The starting design is a nanobody (VHH) that sits against a largely helical face of its target, a phosphopantetheine-binding protein from Actinomycetes.

Target sequence: MDPRMAELLTPYLKFLNGRELAPDDSLRERGLDSMQSINVLFEIEDVFGVSLPDEDITDATFATGATLWTAVQAQLEREGVSS

Starting design: EVQLLESGGGEVQPGGSLRLSCAASGFTISTAPMSWYRQAPGKQREWVSTIKTNGRTWYAESVKGRFTISRDNAKNTLYLQMSSLRAEDTAVYYCAKLHRSVTIPGLIQQSWGQGTLVTVKP

Predicted structure:
């Protein structure tokens, strides 16, 4: 998982208790509620320059940092496909 | 001061249509991402739709093809056009403005309206 992904998620994870976010930590159990998931998508646009499509805005995508990072990587590849 | 005032809720039959409005004040509606959320009795508030500053839209799977988010910049008003309404669409609908916290770096927050009730009769 890109360190920038962990960094952008951390302000939304009030139950992280000063620990570093592990890629398989549950984001919901660490404090990310479903309302804040949309906010995270705007953070992703700011940091990585990509917008996830509607189809990726699911509970499964936001389950962990790793699943979210996988969706972001896929979108980066789609937007960079001309390379 | 940011204020959001929802209106247009009411009772409607299944298959019916309703348009919700959200009058914004204290900011220009086109300068911030705007969203609709809803909360059914006994459930958590859930995301419905977003319109970004560039005009692109996101929709939750459960409403895609039935609801349309839009805005009228001249009236500083956000809309949610709902059609093909179902009983599961019954909820209090909230307008929300997304903004960056001025006090907590890296945090995006919502400013909420008071909500408007939509009831789809069985």
């Amino acid at each position: 998982m890109d360190p920038r992904m962990a960094e952008l998620l951390t302000p939304y994870l009030k139950f992280l208790n000063g620990r570093e976010l592990a890629p398989d930590d549950s984001l919901r159990e660490r404090g990310l509620d479903s309302m804040q998931s949309i906010n995270v998508l705007f953070e992703i646009e700011d940091v990585f320059g990509v917008s996830l499509p509607d189809e990726d805005i699911t509970d499964a995508t936001f389950a962990t940092g790793a699943t979210l990072w996988t969706a972001v990587q896929a979108q980066l590849e789609r937007e960079g496909v001309s390379s | 001061e940011v204020q959001l005032l929802e209106s247009g809720g009411g009772e409607v039959q299944p298959g019916g249509s309703l348009r919700l409005s959200c009058a914004a004040s204290g900011f220009t509606i086109s300068t911030a991402p705007m969203s609709w959320y809803r909360q059914a009795p006994g459930k958590q508030r859930e995301w419905v739709s977003t319109i970004k500053t560039n005009g692109r839209t996101w929709y939750a799977e459960s409403v895609k093809g039935r609801f349309t988010i839009s805005r009228d910049n001249a009236k500083n008003t956000l809309y949610l056009q709902m059609s093909s309404l179902r009983a599961e669409d019954t909820a209090v609908y909230y307008c929300a403005k997304l903004h960056r916290s001025v006090t907590i770096p890296g945090l995006i927050q919502q400013s909420w309206g008071q909500g408007t009730l939509v009831t789809v009769k069985p």

Residues are numbered sequentially along each chain, not by an antibody scheme. All structures and outcomes here come from computational prediction, and none from an assay.

The interface centers on the target's F42, which is surrounded by side chains from all three CDRs: P33, T50, K52, W58, L98 and I108. The binder's framework covers a neighboring hydrophobic patch, with Y37, R45 and W112 against target M35, and W47 against target I38 and I57. Around the edge, the binder's K52, K64 and R100 form salt bridges with acidic target residues. Each variant is built from and compared with the working design, the best one so far.

## Variant 1: W58->Y

The binder's W58, in CDR2, lies against target L41, F42, D54 and I57 and hydrogen-bonds to the backbone of target L52. Swapping it for tyrosine reduces predicted binding. The model cannot place this variant reliably, but a smaller ring with a differently positioned donor probably fits the site less well.

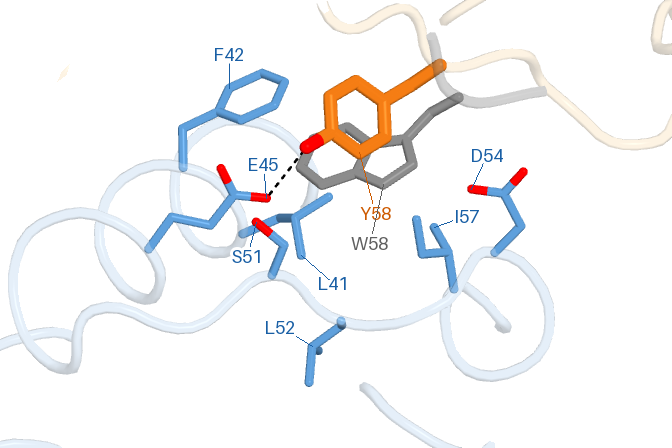
W58->Y, with the old side chain in gray, the new one in orange, and target residues including L41, F42, L52 and I57 in blue. These views use one predicted model apiece and draw its polar contacts as dashes; the text follows the consensus of the predictions, so the two can differ.

## Variant 2: Q110->A

In CDR3, Q110 hydrogen-bonds to the target's N39. Trimming it to alanine is computed to be unfavorable. No dependable structure results, though the loss of the amide is a plausible cause.

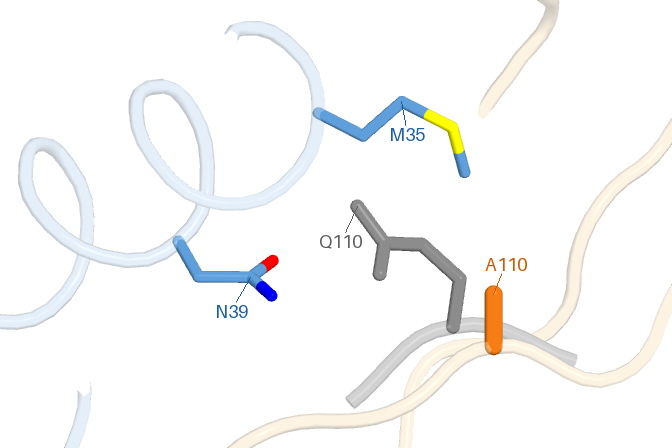
Q110->A beside target M35 and N39.

## Variant 3: W58->G

This swap removes the whole side chain that spans target L41, F42, D54 and I57. By the model, the variant is far less likely to bind. Its placement is uncertain, but the penalty may exceed that of tyrosine because glycine offers no ring at all and loosens the backbone.

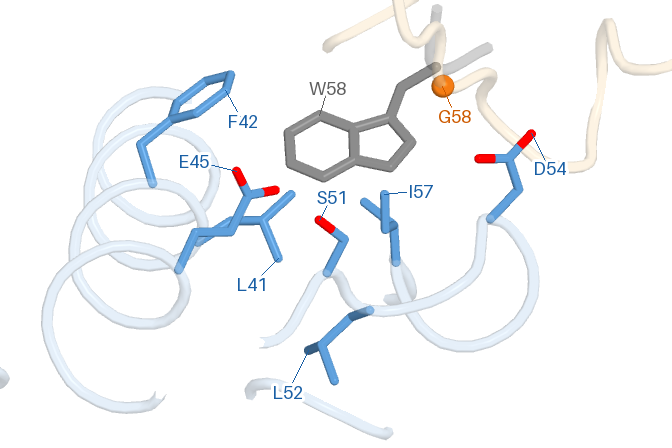
W58->G among target L41, F42, D54 and I57.

## Variant 4: K52->E and Q110->T

K52 in CDR2 rests on target F42, pairs with E45 and hydrogen-bonds to S51, while Q110 reaches target N39. Together the swaps are predicted to be very harmful, and they yield no reliable complex. Glutamate may be repelled by the target's E45, and threonine may fall short of N39, but the effects cannot be separated.

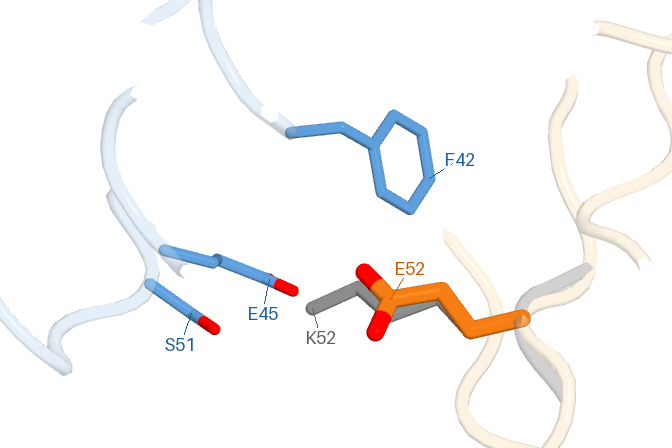
K52->E, laid onto the working design's pose, near target F42, E45 and S51.

## Variant 5: P105->F

P105 sits in CDR3 and makes no consistent contact with the target. With phenylalanine there, predicted binding is sharply reduced, and the model settles on no clear arrangement. Contacts do not explain this result, although proline may help hold the loop in shape.

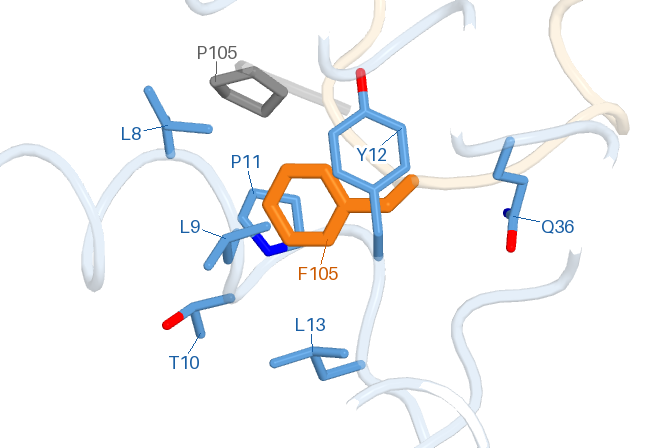
P105->F, laid onto the working design's pose, near target P11, Y12 and Q36.

## Variant 6: K52->F and I108->L

K52 engages target F42, E45 and S51. I108, in CDR3, lies against target N39 and F42, and its backbone hydrogen-bonds to N39. The pair of swaps is computed to be strongly unfavorable. The new geometry is unresolved, but phenylalanine cannot make lysine's polar contacts, which likely contributes.

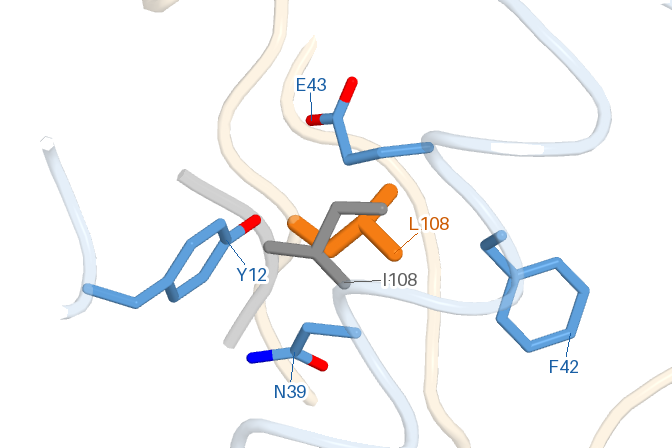
I108->L beside target Y12, N39, F42 and E43.

## Variant 7: T57->L and L98->I

T57 in CDR2 only grazes target D54, whereas L98 in CDR3 presses on target F42. Predicted binding is improved, and this variant replaces the start as the working design.

The new side chains keep the same partners, and the binder's I108 loses its backbone hydrogen bond to target N39, so the contacts offer no clear explanation. Isoleucine may fit better against F42, but either swap could be responsible.

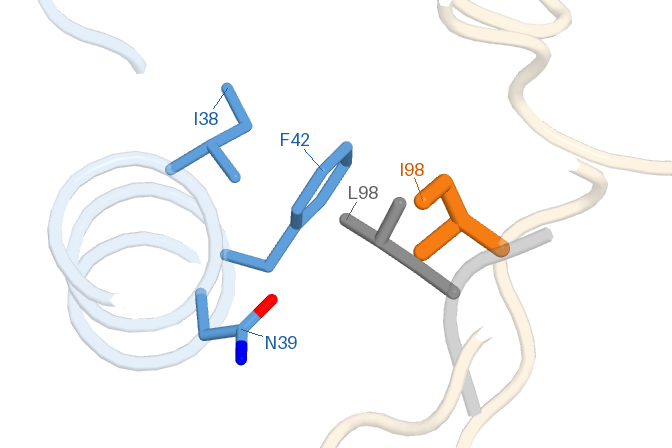
L98->I beside target I38, N39 and F42.

## Variant 8: T50->F and L107->F

In the new working design, T50 of CDR2 lightly touches target I38 and F42, and L107 of CDR3 brushes target E43. Phenylalanine at both positions leaves the design much less likely to bind, by the model. No trustworthy structure emerges. One possibility is that a ring at position 50 crowds the center of the interface.

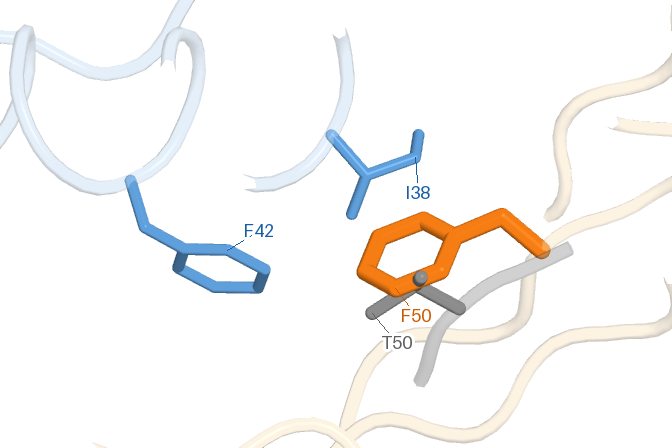
T50->F next to target I38 and F42.

## Variant 9: W58->F and Q110->R

W58 now contacts target I38 as well as its earlier partners, and Q110 still bonds to target N39. The combined swaps greatly reduce predicted binding and leave the binder's position in doubt. Phenylalanine lacks the indole NH that can bond to the target's L52 backbone, and arginine may be too long for the space by N39.

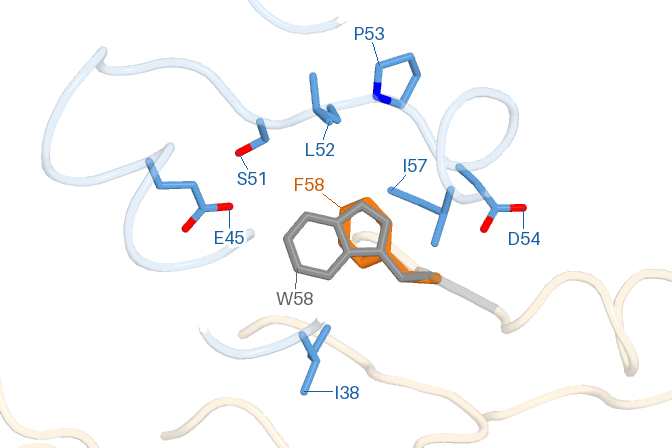
W58->F, laid onto the working design's pose, near target I38, L52, D54 and I57.

## Variant 10: P33->M

P33 in CDR1 rests against the target's F42. Methionine here is predicted to be harmful. It still reaches F42, but the binder's K52 and W58 no longer do, suggesting that the longer side chain displaces its neighbors from the ring.

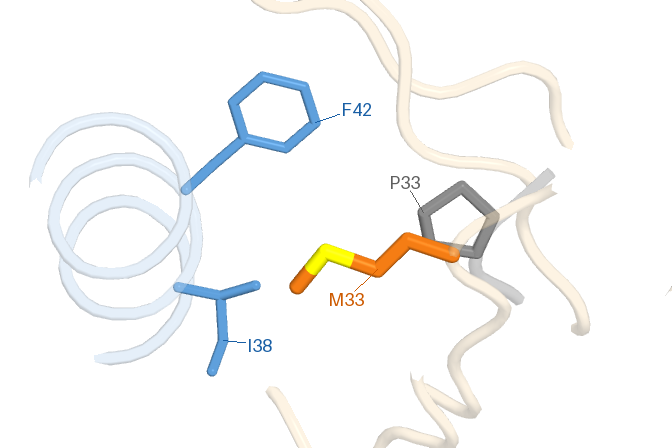
P33->M beside target I38 and F42.

## Variant 11: Y59->H

Y59 in CDR2 hydrogen-bonds to target D54 through its backbone. The swap to histidine is computed to be favorable and joins the working design.

H59 keeps that bond and adds a side-chain hydrogen bond to D54, which may account for the gain, although other contacts shift too. The binder's W58 gains target E45, R100 bonds to the backbone of target F42, and P105 meets target E43. Meanwhile K52 leaves target F42, W58 leaves target D54, and Q110 loses its bond to target N39.

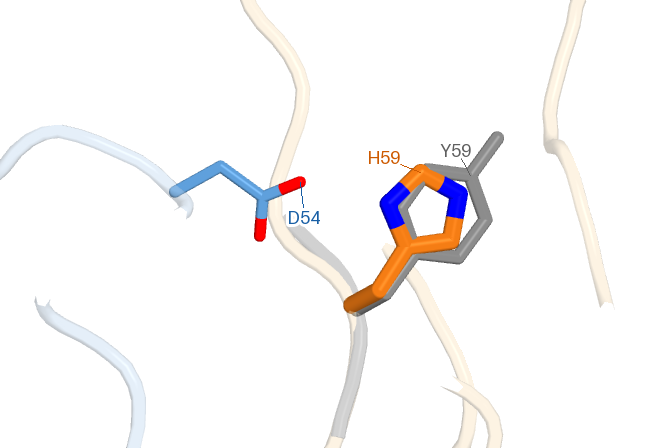
Y59->H next to target D54.

## Variant 12: H59->A and I108->F

H59 bonds to target D54 through both backbone and side chain, and I108 lies on target N39 and F42. The model finds this variant more likely to bind, so both swaps are carried forward.

A59 retains only the backbone bond. F108 covers target N39, F42 and E43, and its backbone hydrogen-bonds to target Y12 and N39. The binder's T50 and K52 also settle against F42, while W58 shifts from target E45 back to D54. The broader ring plausibly outweighs the loss of histidine's bond, though neither swap is tested alone.

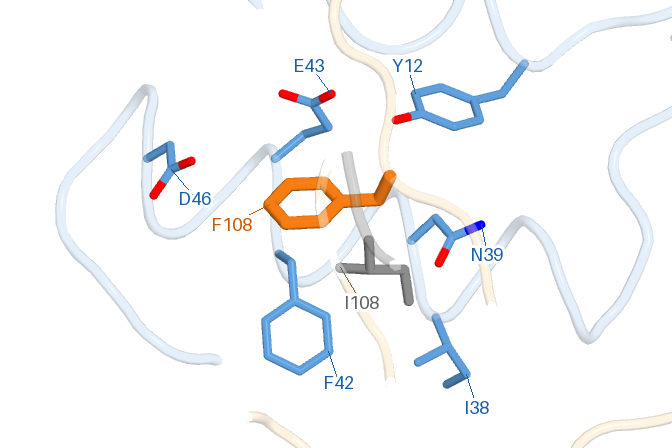
I108->F among target Y12, N39, F42 and E43.

## Variant 13: A59->L and F108->T

A59 holds target D54 through its backbone, while F108 spans target N39, F42 and E43. With these swaps, predicted binding is greatly reduced. The backbone bonds survive at both positions, but the side chain of T108 reaches only N39. Lost coverage of F42 and E43 is the likeliest cause, though L59 may contribute.

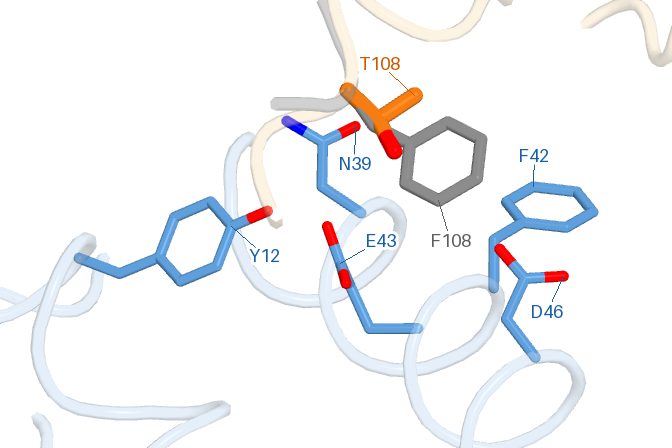
F108->T beside target N39, F42 and E43.

## Variant 14: L57->Y and F108->W

The binder's L57 skims target D54, and F108 covers the target helix from N39 to E43. Enlarging both is computed to be highly unfavorable. Y57 remains peripheral, while W108 keeps target N39 and F42 but loses E43 and the backbone bond to Y12. The indole may be too bulky to seat as phenylalanine does.

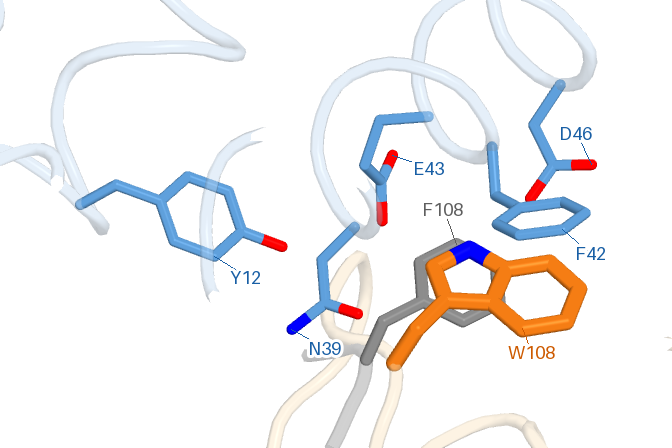
F108->W beside target Y12, N39, F42 and E43.

## Variant 15: W58->L and F108->L

W58 and F108 both flank target F42, the first extending to target L41, L52, D54 and I57, the second to target Y12, N39 and E43. Leucine at both sites is predicted to be very harmful.

L108 keeps the partners of F108, but L58 touches only target I57, and A59 loses its bond to target D54. New bonds from the binder's R56 to target E45 and L52 apparently do not compensate. The pattern points toward position 58 without isolating it.

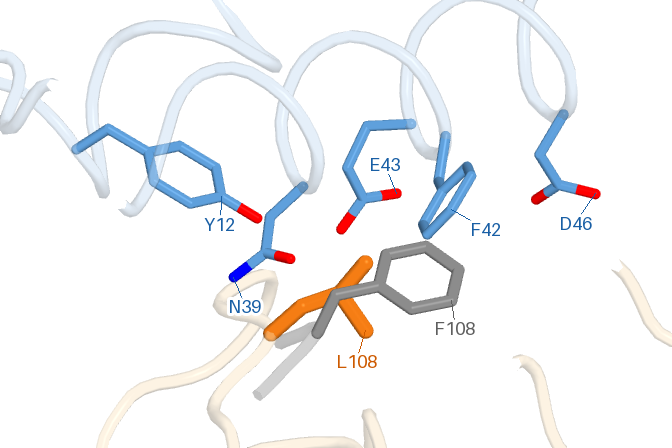
F108->L near target Y12, N39, F42 and E43.

## Variant 16: K52->A and F108->L

K52 contacts target F42, E45 and S51, and F108 lies across target N39, F42 and E43. By the model, the variant is far less likely to bind. A52 still touches F42 but gives up the salt bridge and hydrogen bond, and this time L108 loses F42. Both losses may matter.

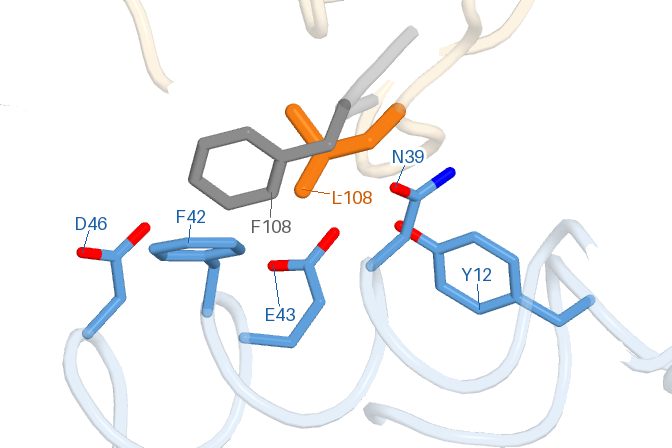
F108->L with target N39, F42, E43 and D46.

## Variant 17: F108->I and Q110->A

F108 engages target Y12, N39, F42 and E43, while Q110 rests on target M35 and bonds to N39. Predicted binding is strongly reduced by the two swaps.

I108 still lies on N39 and F42 but lacks the backbone bonds and the E43 contact. A110 makes no lasting contact, and the binder's R100 loses its salt bridge to target E43. The swaps probably loosen the hold of CDR3 on this helix together.

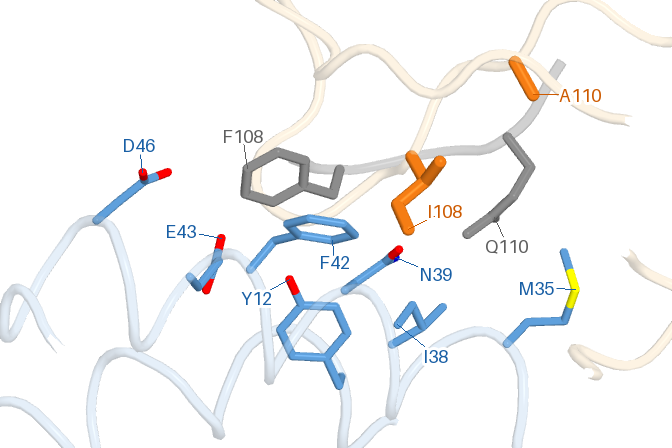
F108->I and Q110->A near target Y12, M35, N39, F42 and E43.

## What the target favors

The best design overall is variant 12, which carries T57->L, Y59->A, L98->I and I108->F. Its predicted binding is much improved over the start, and its interface is modelled with confidence.

Final design: EVQLLESGGGEVQPGGSLRLSCAASGFTISTAPMSWYRQAPGKQREWVSTIKTNGRLWAAESVKGRFTISRDNAKNTLYLQMSSLRAEDTAVYYCAKIHRSVTIPGLFQQSWGQGTLVTVKP

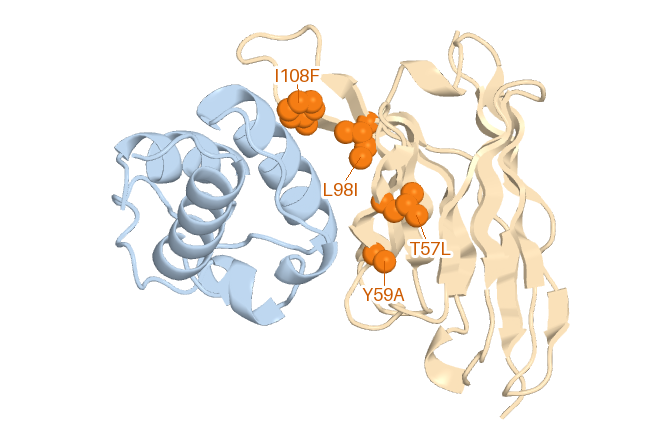
The final complex, with the target in pale blue, the binder in pale orange, and side chains that differ from the start as orange spheres.

The predictions favor a binder that closely encloses the target's F42. Tryptophan at binder position 58 has the clearest support, combining a broad ring with a hydrogen bond to the target's L52 backbone, and every variant that replaces it fares worse. Phenylalanine appears best at 108, where it covers target N39, F42 and E43, although that evidence comes entirely from paired swaps. The more compact P33, T50 and I98 complete the enclosure, while framework aromatics cover target M35, I38 and I57.

At the acidic rim, the favored design places K52 by target E45, K64 by target D54, and R100 by target E43 and D46, though the last two are never varied. Glutamine suits binder position 110 beside target N39. Position 59 can reach target D54 through its backbone and needs no large side chain.

The predictions argue against shrinking W58 or Q110, lengthening the side chain at 33, or putting a bulky ring in place of P105. Less directly, the paired swaps also discourage removing the positive charge at 52, enlarging 50 and 107 together, and making 108 either smaller or larger than phenylalanine.